User: The target is a tyrosine-type recombinase/integrase from Acinetobacter baumannii, and the sequence shown may be only one domain of it. These are the two starting chains.

Target: SSWSTCHKILHILMFITSFEEQNITYRSCSNLRIHLFTEQRIEEKYIQLSQYSYAKANLSMRVLRAVYRFSIMYYQNKNCEVIIPRINPVNLLKKKQLWEEIPPRRNYIDVDNLTKWVQAIIEYKGRGQENETNKDFLLTLILTGLFRNECESLHWKNIDLEEGTLSFINPYNNVYYKIYMGNFLWHLMKKRRIQNKGEWVFPSVKSESGHIINISKFRKKINEQCNLSFTFQDLRRTFYFVLNHLTNKPLASKRTDQYEEKLDVKNIAHAQDMRNRMNKVEQIILGPYRDELIKSININL

Starting binder: MSEEKLLEDALEAIFDNPNDPEKTAEELKERHSEEDIATIAEILDFMPIALYGDEAVYELVDEIIDKL

Structure prediction before any mutation:
């Protein structure tokens, strides 16, 4: 993007505060004054916005909370004039129960519908490299749990083909994480590297960035073909559901007092058998098509 | 139209139609050319991950992009 992170932060802050406040002045990132939102001021703003719309007030505060969370982490290690509160001031609204929690969405693709979805991808008839890139992208997304924009901007420097891993350092919060690839995804990435000599895993000559953007049209076509309705977040939720609930060690305990174990692939959990779990994720998600897909890749190599 | 103005229009539509991605996208499409809509979608798609650090906000923005 041609816009810096600081400009986007400034615009969001100005929009949220523009409800009749004129004292906030922004010249550059080094002069950002996000400390102006004390807990008291945020509470007053929440009450003011609630007079017009409870939903608008709640959304504004969730966005503001996210902006403070980012700013605290982003500016922690920078030598600049930004004055950052140590505690997110929006948290007061939660303590006073002025803020209604939104329950998490639980939509995901069940096993029977996964077979239909994968079949639709395999059978989708399109033309050229763009069609193959779109198919590979959707499969990568559901097999990694990446956010859409993380997957869109996958760079070959993020891929270790010898180890079979994807790794990231998020430039906004410096969080390092590593994702182990199962056998299908590993072969897919080797194929894509042979076929794509540029810097992007999913290139596009049509975008200014050089990589795929806004794959929504293709996702909608797949949904229509399999008569299903999944969002990109449904794909991410499906990955985590399969990883956390369906790849548990089936012989680990006879008791089955089920301690629900949640694995965050962005944290360093890196059990030595994480690759085995990713292979099981592939078996569950790709189902009967996994071996066919691997075979298809090997023929072309 | 400038990317700054397009971002402001997108934020206005988002906050004027909270938790309603379909209406948000409809209002933006009514007020903007197809070229400007493509720019809005790209701007929203590349917003800093910190804005998407709240899963509800991320899902809302992602659904808006999907309907543009």
């Amino acid at each position: 993007s041609s816009w810096s992170t600081c400009h986007k932060i400034l615009h969001i802050l100005m929009f949220i505060t523009s409800f009749e406040e004129q004292n906030i002045t922004y010249r550059s990132c080094s002069n950002l004054r996000i400390h102006l939102f004390t807990e008291q001021r945020i509470e007053e703003k929440y009450i003011q916005l609630s007079q017009y719309s409870y939903a608008k007030a709640n959304l504004s505060m969730r966005v503001l909370r996210a902006v403070y969370r980012f700013s605290i982490m982003y500016y922690q290690n920078k030598n600049c004039e930004v004055i950052i509160p140590r505690i997110n001031p929006v948290n007061l609204l939660k303590k006073k129960q002025l803020w209604e929690e939104i329950p998490p969405r639980r939509n995901y693709i069940d096993v029977d519908n996964l077979t239909k979805w994968v079949q639709a991808i395999i059978e989708y008839k399109g033309r050229g490299q763009e069609n193959e890139t779109n198919k590979d992208f959707l499969l990568t997304l559901i097999l990694t749990g990446l956010f859409r924009n993380e997957c869109e901007s996958l760079h070959w420097k993020n891929i270790d083909l010898e180890e079979g891993t994807l790794s990231f350092i998020n430039p906004y919060n410096n969080v390092y994480y590593k994702i182990y690839m199962g056998n299908f995804l590993w072969h897919l990435m080797k194929k894509r590297r042979i076929q794509n000599k540029g810097e992007w895993v999913f290139p596009s000559v049509k975008s200014e960035s050089g990589h795929i953007i806004n794959i929504s049209k293709f996702r909608k076509k797949i949904n229509e073909q399999c008569n299903l309705s999944f969002t990109f977040q449904d794909l991410r939720r499906t990955f985590y559901f399969v990883l956390n609930h369906l790849t548990n060690k089936p012989l680990a305990s006879k008791r089955t007092d089920q301690y629900e174990e949640k694995l965050d692939v962005k944290n360093i959990a890196h059990a030595q058998d994480m690759r085995n779990r990713m292979n099981k994720v592939e078996q569950i998600i790709l189902g009967p098509y996994r071996d066919e897909l691997i075979k298809s890749i090997n023929i072309n190599l | 139209m400038s990317e700054e103005k397009l971002l402001e229009d997108a934020l206005e539509a988002i906050f004027d139609n909270p938790n309603d991605p379909e209406k948000t996208a409809e209002e933006l499409k009514e007020r903007h050319s197809e070229e400007d809509i493509a720019t809005i979608a790209e701007i929203l798609d590349f917003m800093p991950i910190a804005l998407y650090g709240d899963e509800a906000v991320y899902e809302l923005v992602d659904e808006i992009i999907d309907k543009l």

Every structure and binding result discussed here is computed; none has been measured. Take the starting binder as the current lead. What happens with Asp45Glu, in the binder's helix 3?

Model: The Asp45Glu mutant scores level with the current lead, so the lead stays as it is. Asp45 forms a salt bridge with the target's Arg148 and sits close to Glu152, a like charge. Glu45 keeps both relationships. The likely reason for the tie is that the negative charge is preserved, with only one carbon added to the side chain.

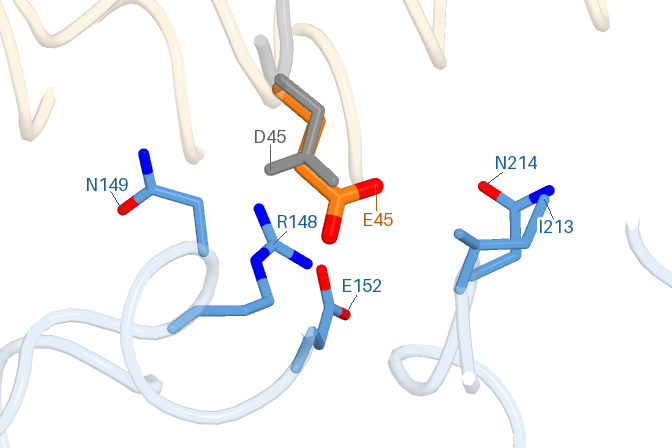
Asp45Glu near target residues Arg148, Asn149 and Glu152, with the old side chain in gray, the new one in orange and the target in blue. Here and below, any dashes link polar atoms that lie close in one sampled model; a bond that most other predictions lack is treated as absent in the text.

User: On that same lead, a mutant combines Ile14Leu in helix 1 with Phe46Met in helix 3. How does it do?

Model: Predicted affinity is essentially unchanged, and neither substitution is carried forward. Ile14 makes only slight contact with the target's Leu59, whereas Leu14 packs against it. Phe46 rests on the target's His211, and Met46 holds no steady contact. A small gain may be offsetting a small loss, but the pair can't be separated.

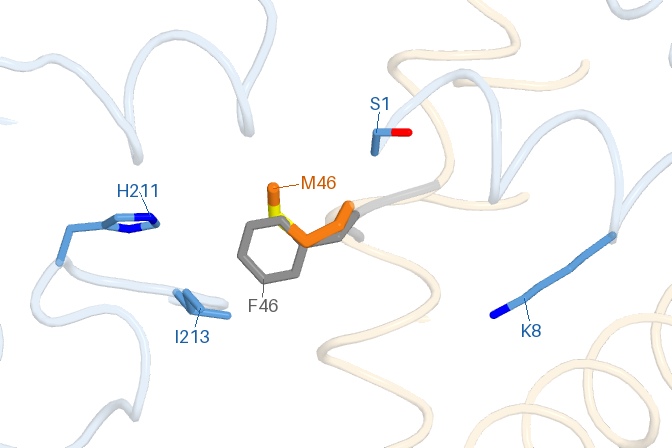
Phe46Met near target residues Lys8, His211 and Ile213.

User: What about Asp54Ala, in the loop between helices 3 and 4?

Model: This one is disfavored by the calculation, plainly though not drastically, and Asp54 stays in the lead. Asp54 forms salt bridges with the target's Arg62 and Arg65 and packs on Arg62. With Ala54, the model no longer settles on a dependable arrangement of the two chains. Alanine has no charge to offer two arginines, which probably accounts for the drop.

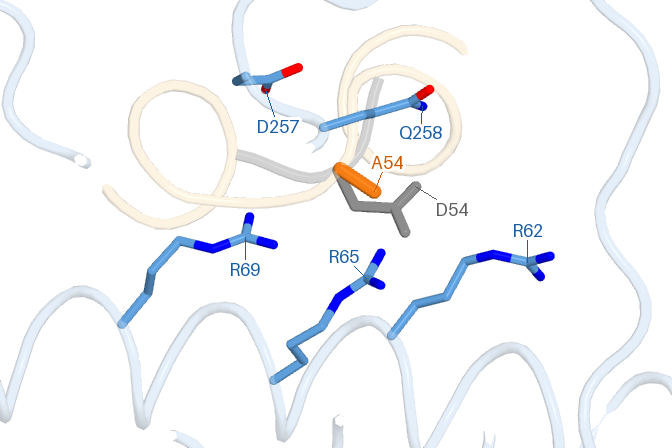
Asp54Ala near target residues Arg62, Arg65 and Arg69.

User: Next, a double mutant: Glu4Tyr near the start of helix 1, and Val57Tyr in helix 4.

Model: It scores far below the current lead, which remains unchanged. In the lead, Glu4 lies against the target's His11, and Val57 packs on Arg62 and Val63. The mutant has no reliably placed interface, so there are no new contacts to interpret. Two bulky rings arrive together, and either or both could be responsible.

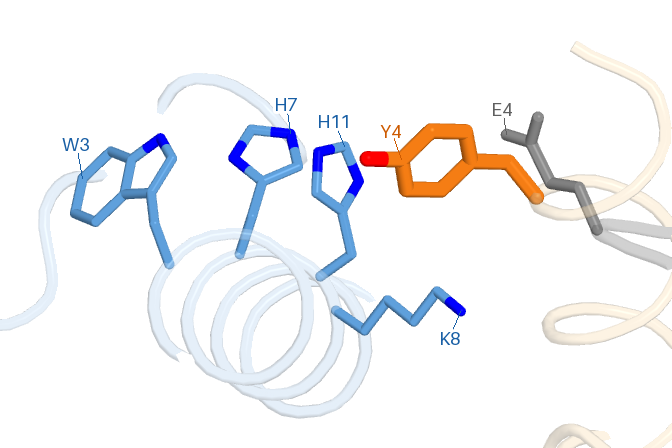
Glu4Tyr near target residues Trp3, His7, Lys8 and His11.

User: Phe15Tyr is a small change in the middle of helix 1. Does the lead accept it?

Model: Not according to the prediction: the mutant scores plainly lower, and Phe15 is kept. Phe15 packs on the target's Phe15, Leu59, Ser60 and Val63. Tyr15 still covers much of that patch, losing Val63 while touching Ile16 and Lys56. The added hydroxyl may sit poorly in a largely greasy setting, although the contacts alone don't settle the matter.

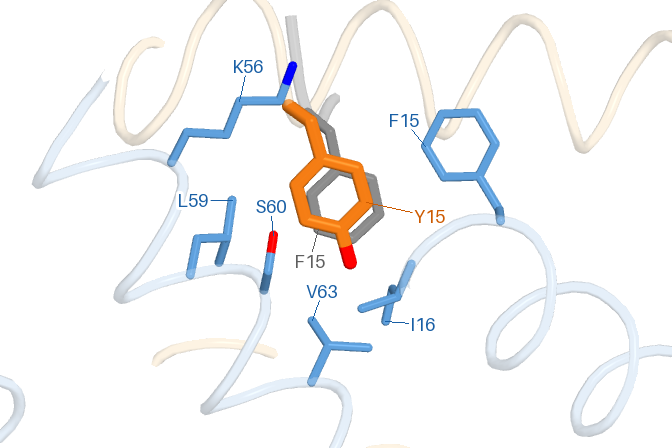
Phe15Tyr near target residues Phe15, Ile16, Leu59 and Val63.

User: Now the loop after helix 1. What does Pro18Ile do?

Model: It is predicted to weaken binding severely, so the lead keeps Pro18. That proline packs on the target's Ala55 and Lys56, and with Ile18 the modelled complex loses its dependable pose. Isoleucine is also hydrophobic, so greasiness alone isn't the issue. A plausible cause is the loss of proline's rigid ring, which restrains the loop.

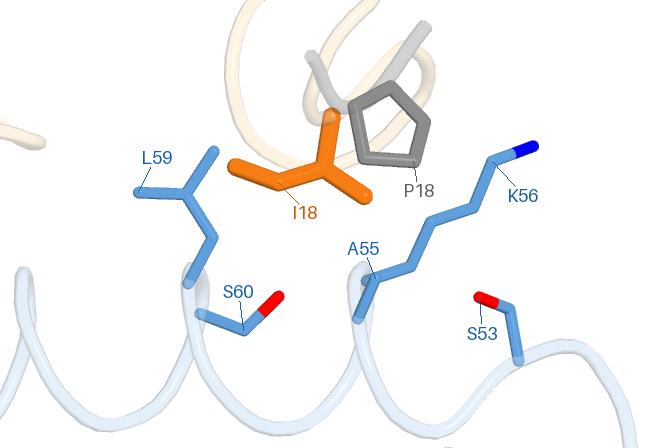
Pro18Ile near target residues Ala55, Lys56 and Leu59.

User: And Asp66Glu, toward the end of helix 4?

Model: The calculation sees no real difference, and the lead stands. Asp66 pairs with the target's Arg219, hydrogen-bonds to Ser216, and uses its backbone to bond Lys220. Glu66 gives up the Ser216 bond but keeps the other two, and it also packs on Arg219 and Phe232. Retaining the acid probably explains why so little changes.

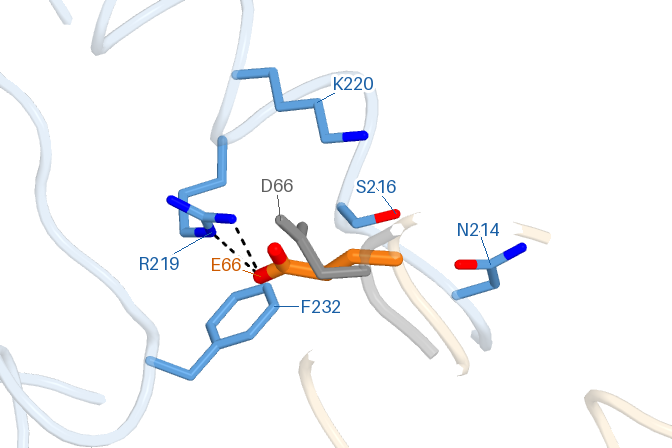
Asp66Glu near target residues Ser216, Arg219, Lys220 and Phe232.

User: Back at position 18, what if the replacement is aromatic: Pro18Trp?

Model: That mutant also falls far below the current lead, and Pro18 remains. The proline's packing on the target's Ala55 and Lys56 is not replaced by any trustworthy contact from Trp18. Like isoleucine, tryptophan lacks proline's rigidity, so the same inference fits both substitutions; tryptophan's bulk could add to the problem.

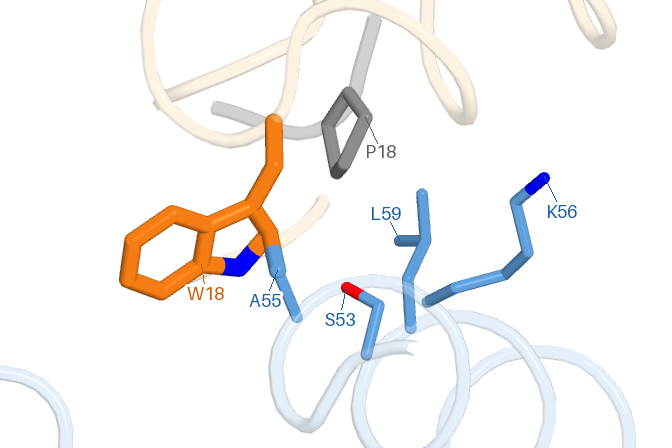
Pro18Trp near target residues Ala55, Lys56 and Leu59.

User: Consider Asp45Glu again, this time joined by Asn19Arg in the loop after helix 1.

Model: Predicted affinity barely moves, so neither substitution enters the lead. Asn19 only grazes the target's Ala55, while Arg19 packs on it. Glu45 stays near the target's Glu152, but here it lacks the salt bridge to Arg148 that Asp45 makes. The modest new packing may compensate for the lost pairing, though the double mutant can't prove it.

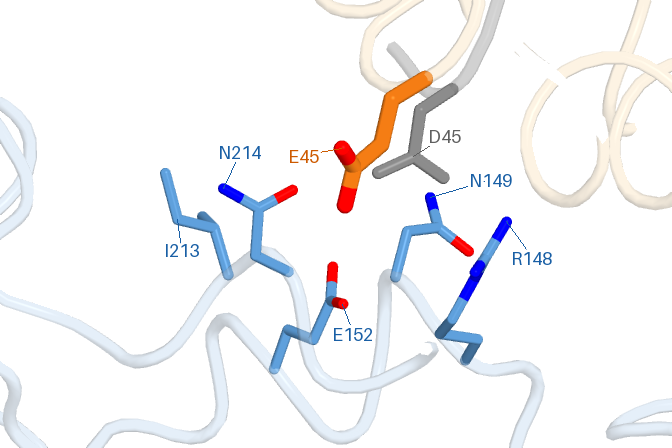
Asp45Glu, from the mutant that also carries Asn19Arg, near target residues Arg148, Asn149 and Glu152.

User: Does Asp54Gln, which keeps a polar side chain in that loop, fare differently from alanine?

Model: It too scores plainly below the lead, and Asp54 is retained. Gln54 packs on the target's Ala66, but the salt bridges to Arg62 and Arg65 are gone. Glutamine is polar yet uncharged, so this result fits the inference drawn from alanine: the negative charge matters here.

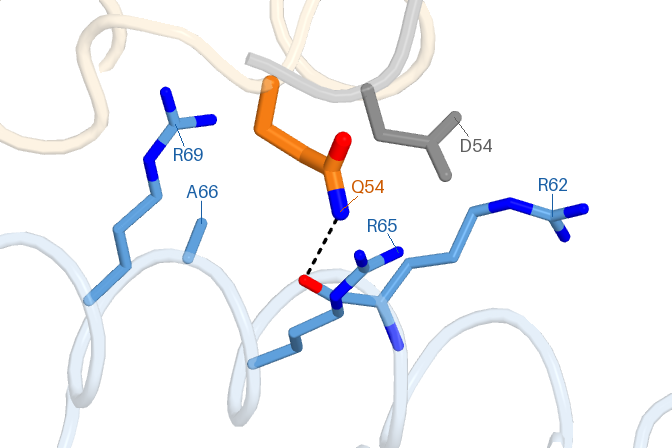
Asp54Gln near target residues Arg62, Arg65 and Ala66.

User: Then a mutant with Asp54Trp, plus Ile14Val in helix 1?

Model: The calculation strongly disfavors it, and the lead is untouched. The model gives no firm placement for either new side chain. Tryptophan can't supply the charge that Asp54 presents to the target's Arg62 and Arg65, which probably contributes. Ile14 makes only slight contact with Leu59 in the lead, but the share owed to Ile14Val remains unknown.

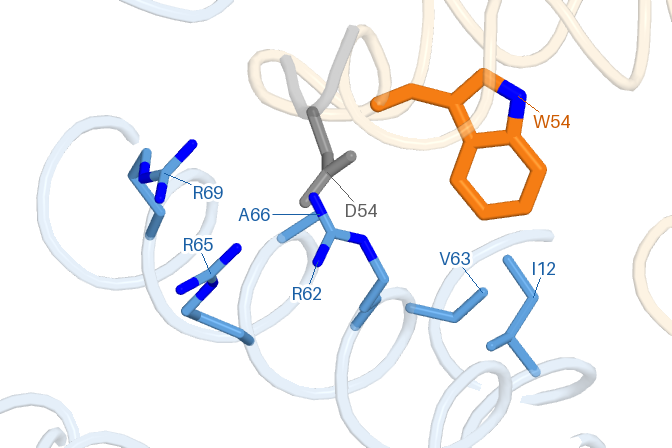
Asp54Trp, laid onto the earlier design's pose, near target residues Arg62, Val63, Arg65 and Ala66.

User: And Asp54Gln combined with Leu7Phe, in helix 1?

Model: This mutant is far worse by prediction, and the lead keeps both original residues. Asp54's salt bridges are again at stake, while Leu7 only lightly touches the target's His11. No dependable interface survives. Asp54Gln alone costs less, so the extra loss appears with Leu7Phe present, perhaps because the larger ring fits poorly.

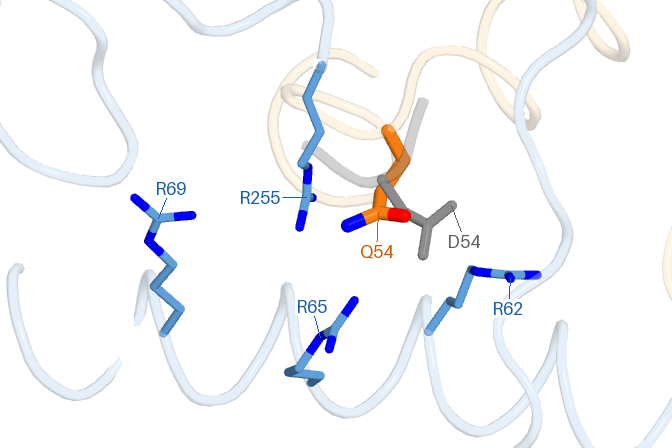
Asp54Gln, from the mutant that also carries Leu7Phe, near target residues Arg62, Arg65 and Arg69.

User: What does Glu4Lys do, reversing the charge near the start of helix 1?

Model: It scores above the lead, so Glu4Lys is carried forward. Glu4 packs on the target's His11; Lys4 keeps that contact and adds Trp3. The longer side chain probably helps it span both rings. Nearby, the binder's Glu3 gains contact with the target's Ser1, and its Glu8 with Phe15.

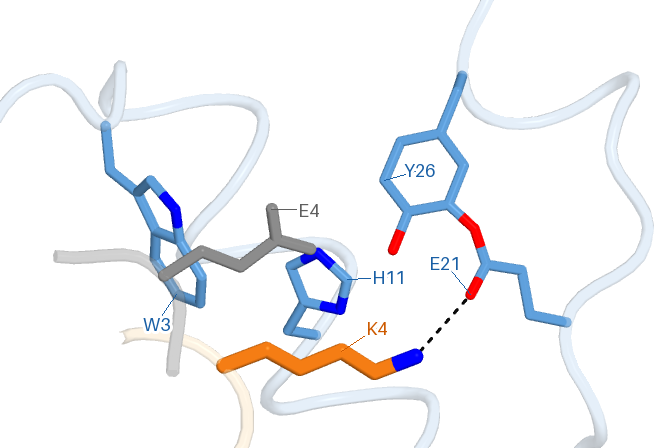
Glu4Lys near target residues Trp3, His11, Glu21 and Tyr26.

User: With Lys4 in the lead, consider Pro48Leu and Ala50Ile together, both in helix 3.

Model: The pair is predicted to strengthen binding by a large margin, and both substitutions join the lead. Pro48 packs on the target's Phe70, while Ala50 has no steady contact. Leu48 moves to Asn149, and Ile50 packs on Ala66, Val67 and Phe70, with its backbone bonding to Tyr172. Filling a greasy patch with larger side chains likely helps, but the two contributions can't be divided.

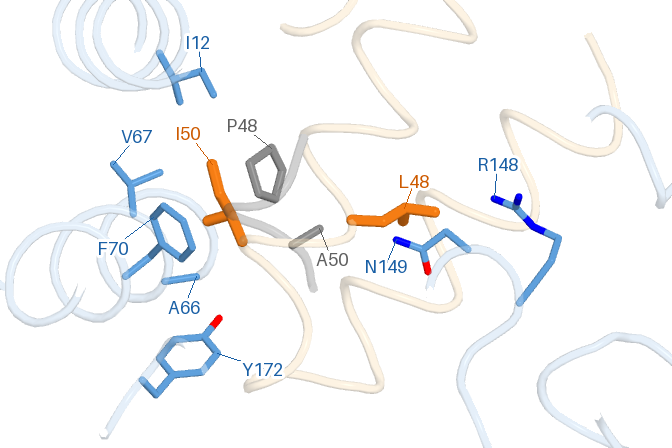
Pro48Leu and Ala50Ile near target residues Ala66, Val67, Phe70, Asn149 and Tyr172.

User: Which design is best overall, and what does this target want from a binder?

Model: The best is this last mutant, carrying Glu4Lys, Pro48Leu and Ala50Ile. It scores far above the starting binder.

Best design: MSEKKLLEDALEAIFDNPNDPEKTAEELKERHSEEDIATIAEILDFMLIILYGDEAVYELVDEIIDKL

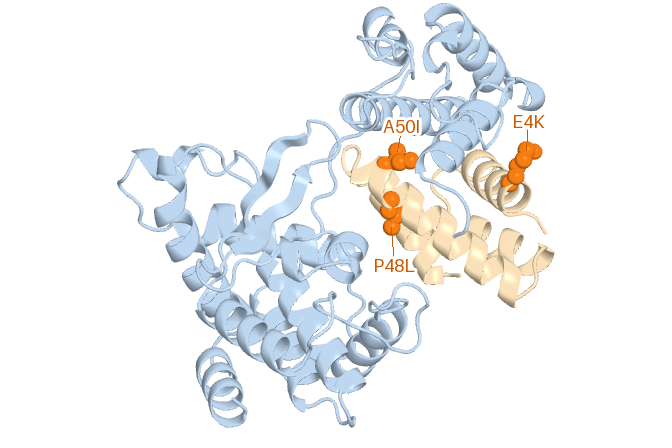
The whole complex, with the target in pale blue, the binder in pale orange, and the side chains at positions 4, 48 and 50 as orange spheres.

The predictions favor acids facing the target's many arginines. Asp54 is the clearest case: alanine and glutamine both cost predicted affinity, and tryptophan fails badly alongside Ile14Val. Positions 45 and 66 accept either aspartate or glutamate. Glu59 and Glu63 also pair with arginines, but remain untested.

Between these charges, the target offers greasy surface. Phe15 is favored over tyrosine, and larger hydrophobics at 48 and 50 are favored as a pair. Pro18 is best left alone, since both replacements fail badly. At position 4, lysine suits the surface around Trp3 and His11; tyrosine there is doubtful, having been tried only with Val57Tyr. Above all, avoid removing the charge at 54 or the proline at 18, and be wary of adding bulky rings at positions 4, 7 and 57, where the evidence comes only from combined substitutions.